Side-chain changes in a minibinder against a DUF4159 protein

The target is a DUF4159 domain-containing protein from Chloroflexota, possibly just one domain of it. Its site is a mostly helical surface where nonpolar residues lie beside polar and charged ones.

Target sequence: MQTPQEFFRLVLLTVVGQAFAAAGYMLEERPVQWAAGQVRFVRALADGLYGFIEFQALVYSDTEWSSRQPARFRVTLIRSDSPNASAPSQHAQYARRTLSALVVQDFGVAILPSADHWWTYRDTDTLGRALAEAGHLAVGYGMPWLAGELTPPSG

Starting minibinder, 91 residues: SKLRERTIEVIDKAARLQQKALGKSKKVIDERVEEIKEAYKKGKLQELAKKYLLTIAQVLYLLSYVSLGYQLAGKKGAEKALDDFEELLKH

The two are predicted to dock like this:
């Protein structure tokens, strides 16, 4: 029997897993976080830093209070000197930014509705399409930004 | 086949766009894109991953998404996935 969080993780890995691995981003084995709908990839960067790409799904139980809320996910990018990025670092190059904010607010690309955008989904088809967009942006903007190879224009 | 030809067309677009975003010259882009397309035809894309990191990541991501489409709805699903991905490349 598959939980909604397992469903999210399996489709996510099917769609982005090989591409992220080719870019050097490997899936972290975090079973407790997987059960909460969080799936995180990590890459060692230059100068003792790590880049993290974190997908967080919010899946609502079918109850009187939540039956109309579609499942959704957000992508967060973290650069840290800690191999566990659970708290902000004092490192000068520490950074934490949602992919949506990076793309819309920092780079000014109007592909998403807002800097606060979450991708909604309800089944394999809609999740796959949402991950197609999010993954494309993660590879095109997120990964080079994490590596310090791409910087938003300074106003 | 028509599906394979269409896939190669979208690979060309994805690889070219990513190389352009990485600031490569037209000459470099043309050469790398042809190398990537040949590797796809020979089933050897993974051998280029260390050489063209993010560009191979985009191509593999495209192929994984197309494969998911095929699993869901056969050739029509794969074609829809290709159309969806091509639309994303406009941004």
């Amino acid at each position: 029997m598959q939980t909604p969080q397992e469903f999210f993780r399996l489709v996510l890995l099917t769609v982005v897993g090989q591409a992220f691995a080719a870019a050097g981003y490997m899936l972290e084995e975090r079973p407790v976080q997987w059960a909460a709908g969080q799936v995180r990839f990590v890459r060692a960067l230059a100068d003792g830093l790590y880049g993290f790409i974190e997908f967080q799904a919010l899946v609502y139980s079918d109850t009187e209070w939540s039956s109309r809320q579609p499942a959704r996910f957000r992508v967060t990018l973290i650069r840290s000197d800690s191999p566990n990025a659970s708290a902000p670092s004092q490192h000068a190059q520490y950074a934490r930014r949602t992919l949506s904010a990076l793309v819309v607010q920092d780079f000014g690309v109007a592909i998403l509705p807002s800097a606060d955008h979450w991708w909604t989904y309800r089944d394999t088809d809609t999740l796959g399409r949402a991950l197609a967009e999010a993954g494309h942006l993660a590879v095109g903007y997120g990964m080079p930004w994490l590596a310090g190879e791409l910087t938003p224009p300074s106003g | 086949s028509k599906l394979r030809e269409r896939t190669i067309e979208v690979i060309d677009k994805a690889a070219r766009l990513q190389q352009k975003a990485l600031g490569k010259s037209k000459k470099v882009i043309d050469e790398r894109v042809e190398e990537i397309k040949e590797a796809y035809k020979k089933g050897k894309l993974q051998e280029l991953a260390k050489k063209y990191l993010l560009t191979i990541a985009q191509v593999l991501y495209l192929l994984s998404y197309v494969s998911l489409g095929y699993q869901l709805a056969g050739k029509k699903g794969a074609e829809k996935a290709l159309d969806d991905f091509e639309e994303l490349l406009k941004h």

None of these binders has been made or tested; all structures and outcomes are computed. Each design is compared with the parent sequence, meaning the best one so far.

1. Might the K80->T + L88->F design be expected to bind more poorly? No; binding should be similar. Both changes lie in binder helix 5. Threonine removes a positive charge near target R129 but makes no lasting contact, while phenylalanine rests against target A132, E133 and H136 as leucine does. Neither change is kept.

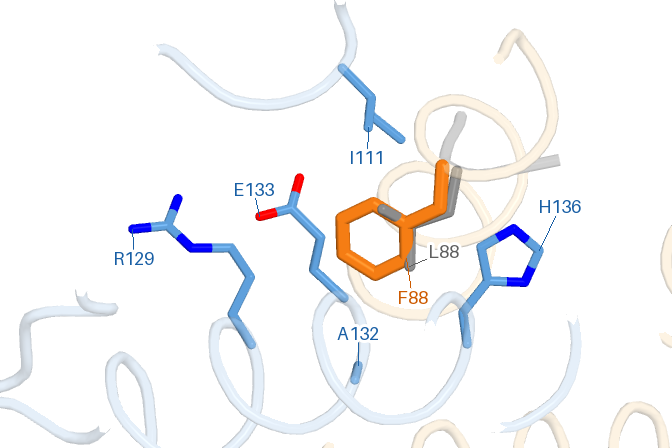
L88->F, with the old side chain gray, the new one orange, and target residues including A132, E133 and H136 blue. Each close-up shows one of several predicted models, with close polar atoms joined by dashes; a bond that most other predictions lack is treated as absent in the text.

2. How does predicted binding shift, if at all, with K80->L + L88->V? It shifts sharply downward. No reliable bound arrangement emerges, so contacts cannot explain the drop. Valine may be too short for a spot that accepts leucine and phenylalanine, but its effect cannot be separated from that of K80->L. The parent sequence stays.

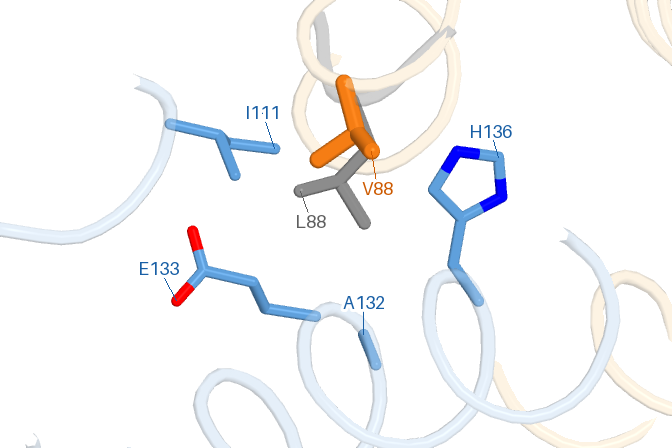
L88->V, laid onto the parent's pose, beside target A132, E133 and H136.

3. Is the predicted effect of A21->I on affinity positive, negative, or null? Strongly positive. Alanine at this position in binder helix 1 has no steady partner, whereas isoleucine reaches target G140 and Y141, probably burying more nonpolar surface. Binder L22 also gains contact with target P144, and binder H91 with target V109. This design becomes the parent sequence.

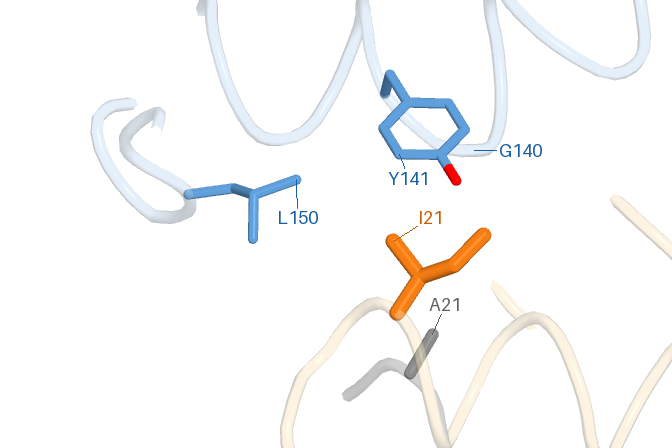
A21->I beside target G140, Y141 and L150.

4. Does the L89->F + H91->Q design lose affinity? Yes, a large loss is predicted. The binder's terminal H91 lies against target V109, I111 and Y141 and hydrogen-bonds to H136 and Y141; glutamine only grazes I111. In binder helix 5, F89 meets target H136 more fully than leucine does. Losing the histidine's interactions is a plausible cause, though the changes are not separated. Both are dropped.

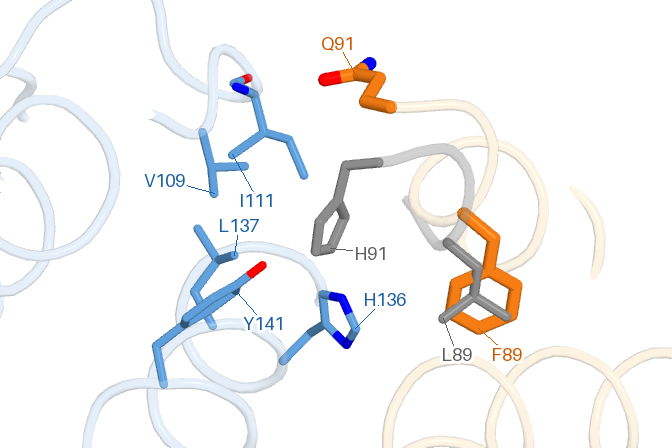
L89->F + H91->Q among target V109, I111, H136 and Y141.

5. Might Y65->Q + K80->E be expected to weaken binding? Yes, much poorer binding is expected. In the parent sequence, Y65 of helix 4 covers target G128, R129 and A132, and binder K80 forms a salt bridge with target D125. Glutamate could repel that aspartate, but the design cannot be placed on the target with confidence, so this remains a guess. Neither change is kept.

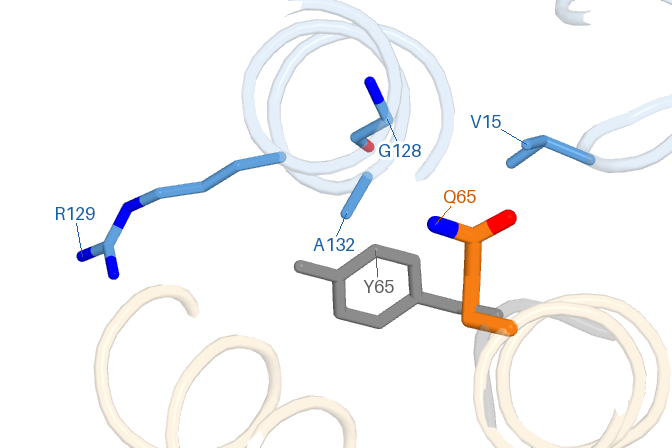
Y65->Q, laid onto the parent's pose, near target G128, R129 and A132.

6. Can you tell how predicted binding shifts, if at all, with I21->V? It falls steeply. Isoleucine sits against target G140 and Y141, while valine, one carbon smaller, only brushes these and L150. Together with the alanine result, this suggests that binder position 21 needs reach as well as nonpolar character. I21 stays.

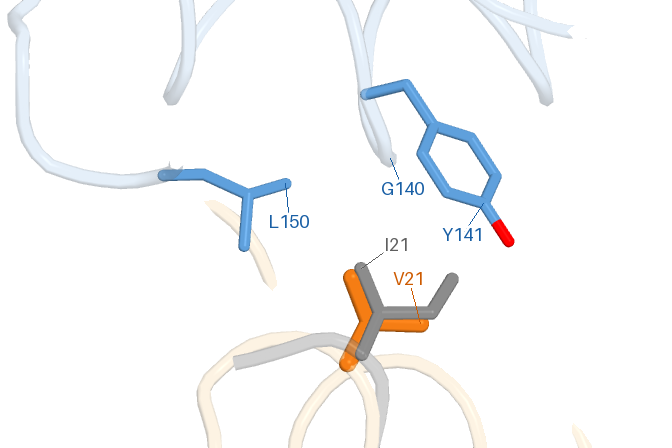
I21->V facing target G140, Y141 and L150.

7. Is the computed effect of L54->I + Q58->L on affinity positive, negative, or null? Strongly negative. In binder helix 4, I54 retains contact with target M143 and P144 and adds V139. Binder L58 still touches target H136 and V139, but cannot make glutamine's hydrogen bonds to the H136 side chain and backbone. Binder H91 loses its bond to H136 too. Leaving that histidine without these partners may be the cost, although I54 could contribute. The pair is dropped.

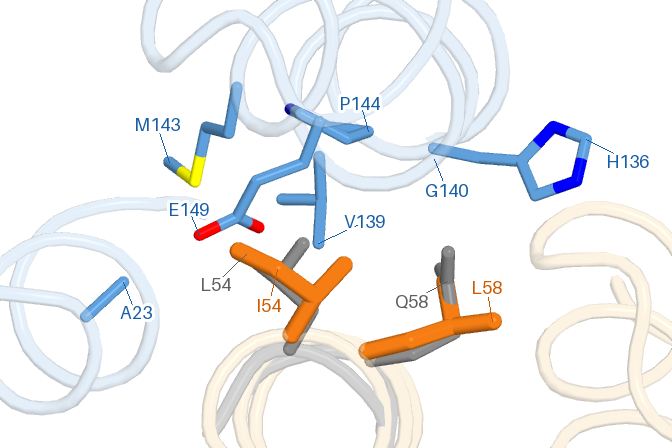
L54->I + Q58->L near target H136, V139, M143 and P144.

8. Does the L54->F design lose affinity? No, it is predicted to gain affinity. Phenylalanine keeps leucine's contacts with target M143 and P144 and extends to E149, so the broad ring probably covers this patch better. Elsewhere, the backbone of binder L88 gains a hydrogen bond to target H136, while binder Y65 loses contact with target G128 and R129. F54 joins the parent sequence.

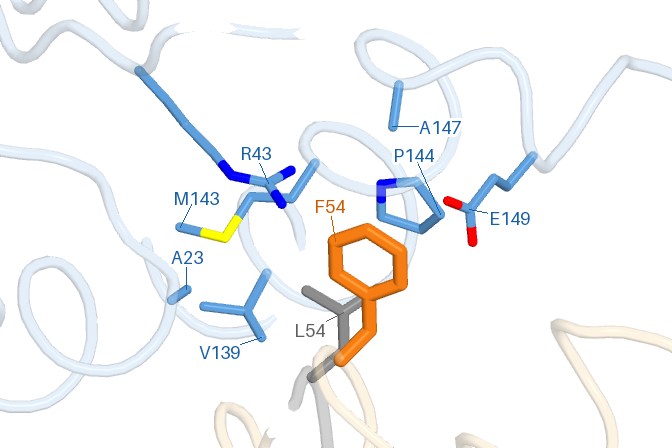
L54->F beside target M143, P144 and E149.

9. Might the Y65->K design be expected to bind more poorly? No; binding should be about the same. In this parent sequence the tyrosine rests only on target A132, and lysine skims V15 and A132. With the ring so lightly engaged, there may be little to lose. Y65 is retained.

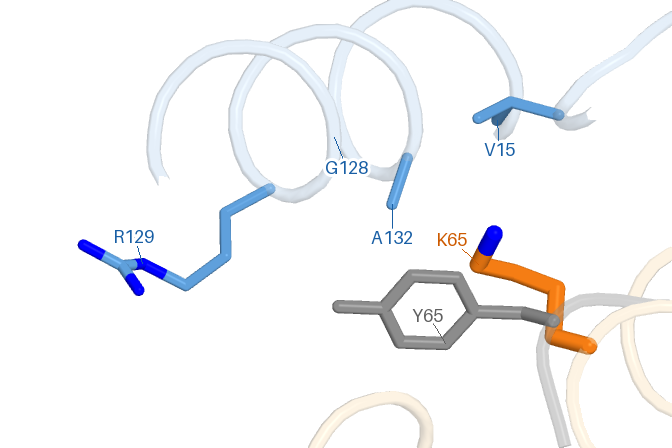
Y65->K near target V15, G128, R129 and A132.

10. Which way, if any, does predicted binding move with L22->V + L89->F? Far downward. In binder helix 1, L22 touches target P144, but valine finds no steady partner. Binder F89 again presses on target H136, and the hydrogen bonds from binder L88 to target H136 and from binder H91 to target Y141 disappear. Either shorter reach at 22 or crowding at 89 could be responsible. Neither change is kept.

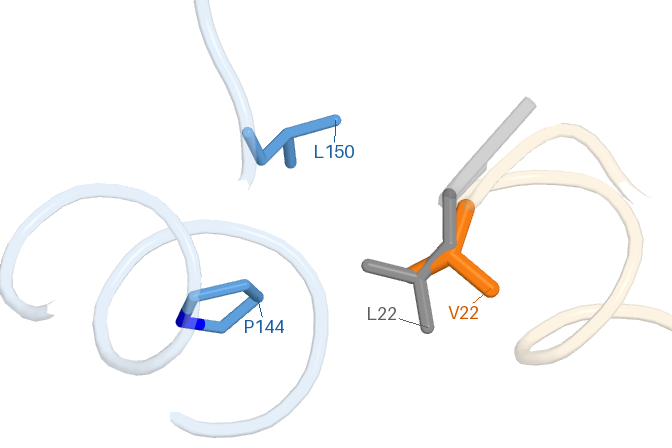
L22->V near target P144 and L150.

11. Is the predicted effect of L53->P on affinity positive, negative, or null? Essentially null. This leucine in binder helix 4 leans on target A23, which proline hardly reaches, and the backbone bond from binder L88 to target H136 is lost. Proline often disturbs helices, and the contacts do not explain why it is tolerated here. The parent sequence stays.

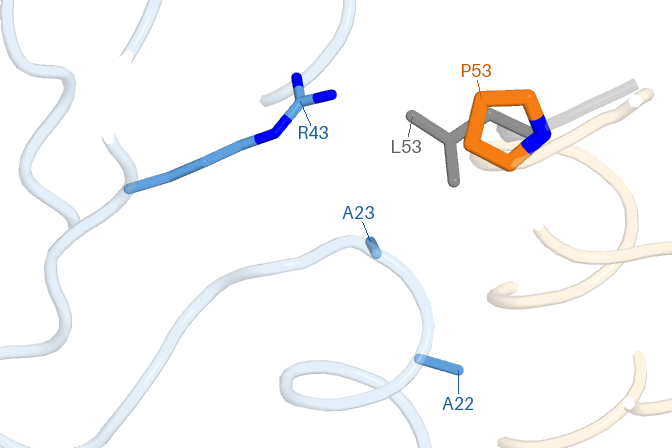
L53->P beside target A22, A23 and R43.

12. Does the F54->V + H91->S design lose affinity? Yes, modelled affinity drops greatly. Valine touches target V139 and P144 but gives up M143 and E149. Serine keeps only target I111, losing the histidine's hydrogen bonds to H136 and Y141. Both changes trade a ring for a small side chain, and both may contribute. They are dropped.

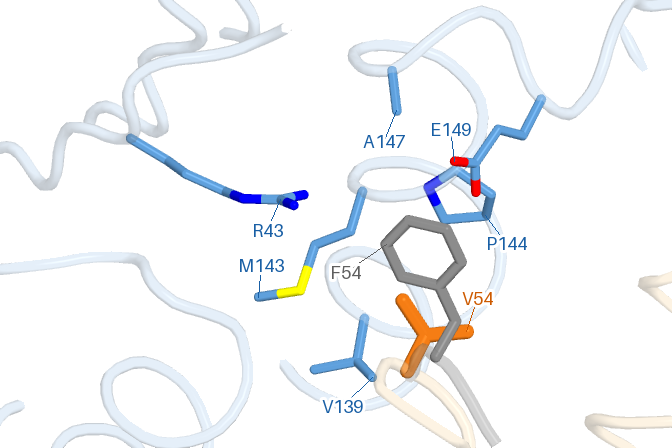
F54->V near target V139, M143, P144 and E149.

13. Might L60->I + Y61->L be expected to weaken binding? No; this design should bind better. In binder helix 4, L60 only grazes target A19 and A22, whereas isoleucine settles against target Q18 and A19. Binder L61 keeps tyrosine's contacts with target V15, V16, A19, G135 and H136, but loses A132 and a hydrogen bond to the L131 backbone. Binder S64 regains target V15, and binder Y65 regains target G128 and R129. The helix may seat more snugly, though neither change can be credited alone. Both enter the parent sequence.

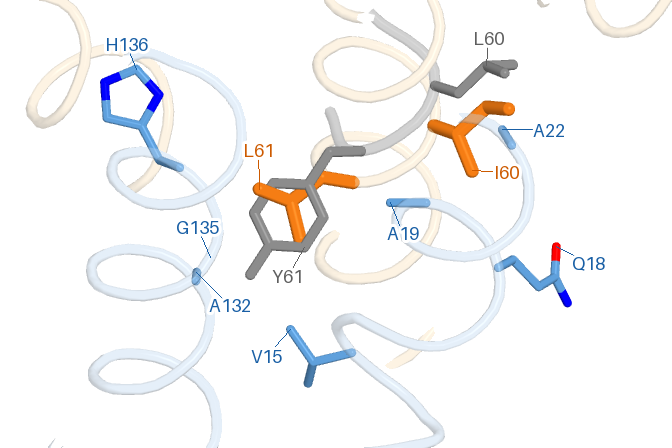
L60->I + Y61->L among target V15, Q18, A19, G135 and H136.

14. Can you say how predicted binding shifts, if at all, with L22->R? It stays about level. Arginine preserves the contact with target P144 and adds a salt bridge to E149. However, hydrogen bonds from binder Q18 to target G140 and from binder L88 to target H136 vanish, perhaps cancelling any benefit. L22 is retained.

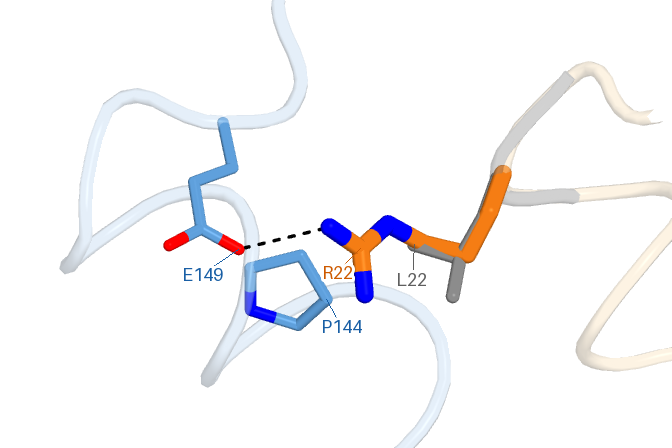
L22->R beside target P144 and E149.

15. Is the computed effect of Q18->F + Y65->L on affinity positive, negative, or null? Strongly negative. In binder helix 1, F18 still touches target G140 but cannot hydrogen-bond to its backbone as glutamine does. Binder L65 keeps target A132 and trades G128 and R129 for V15. Binder L88 and H91 also lose their bonds to target H136. Since lysine is tolerated at 65 in an earlier parent, Q18->F is a reasonable suspect, but an unproven one. Neither change is kept.

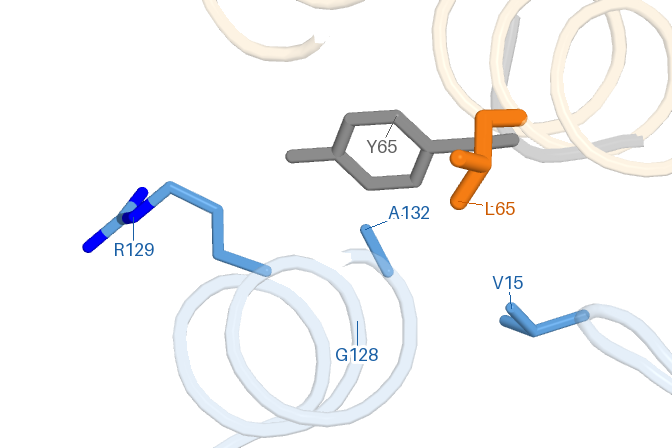
Y65->L near target V15, G128, R129 and A132.

The best design overall is design 13, which carries A21->I + L54->F + L60->I + Y61->L and is predicted to bind far better than the start.

Its sequence: SKLRERTIEVIDKAARLQQKILGKSKKVIDERVEEIKEAYKKGKLQELAKKYLFTIAQVILLLSYVSLGYQLAGKKGAEKALDDFEELLKH

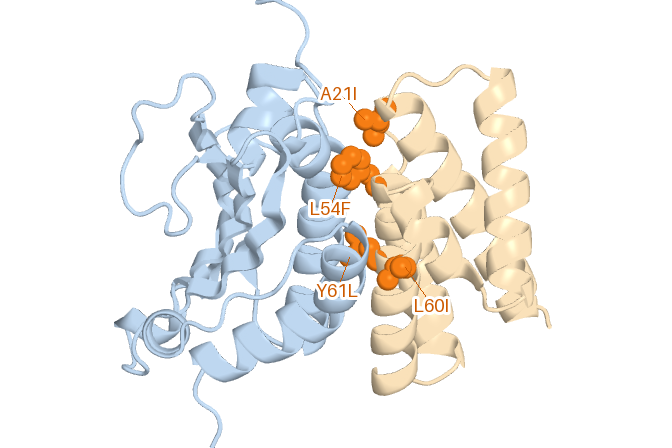
The final complex, with the target pale blue, the binder pale orange, and side chains that differ from the start as orange spheres.

Against this target, the predictions favor nonpolar side chains sized to their patches: isoleucine at binder position 21 to reach target Y141, phenylalanine at 54 over target M143 and P144, and isoleucine with leucine at 60 and 61 around target A19. They also favor keeping binder Q18, Q58 and H91, which hydrogen-bond to target G140, H136 and Y141, although that evidence comes from paired changes. In the best model, binder K80 and D84 add salt bridges to target D125 and R129.

There is some predicted freedom on the binder, with leucine or arginine at 22, leucine or phenylalanine at 88, and, in at least one parent, proline at 53 or lysine at 65. The predictions disfavor a side chain smaller than isoleucine at 21. With less certainty about the individual cause, they also disfavor valine at 22, 54 or 88, glutamate at 80, phenylalanine at 89, and designs that strip several hydrogen bonds from around target H136.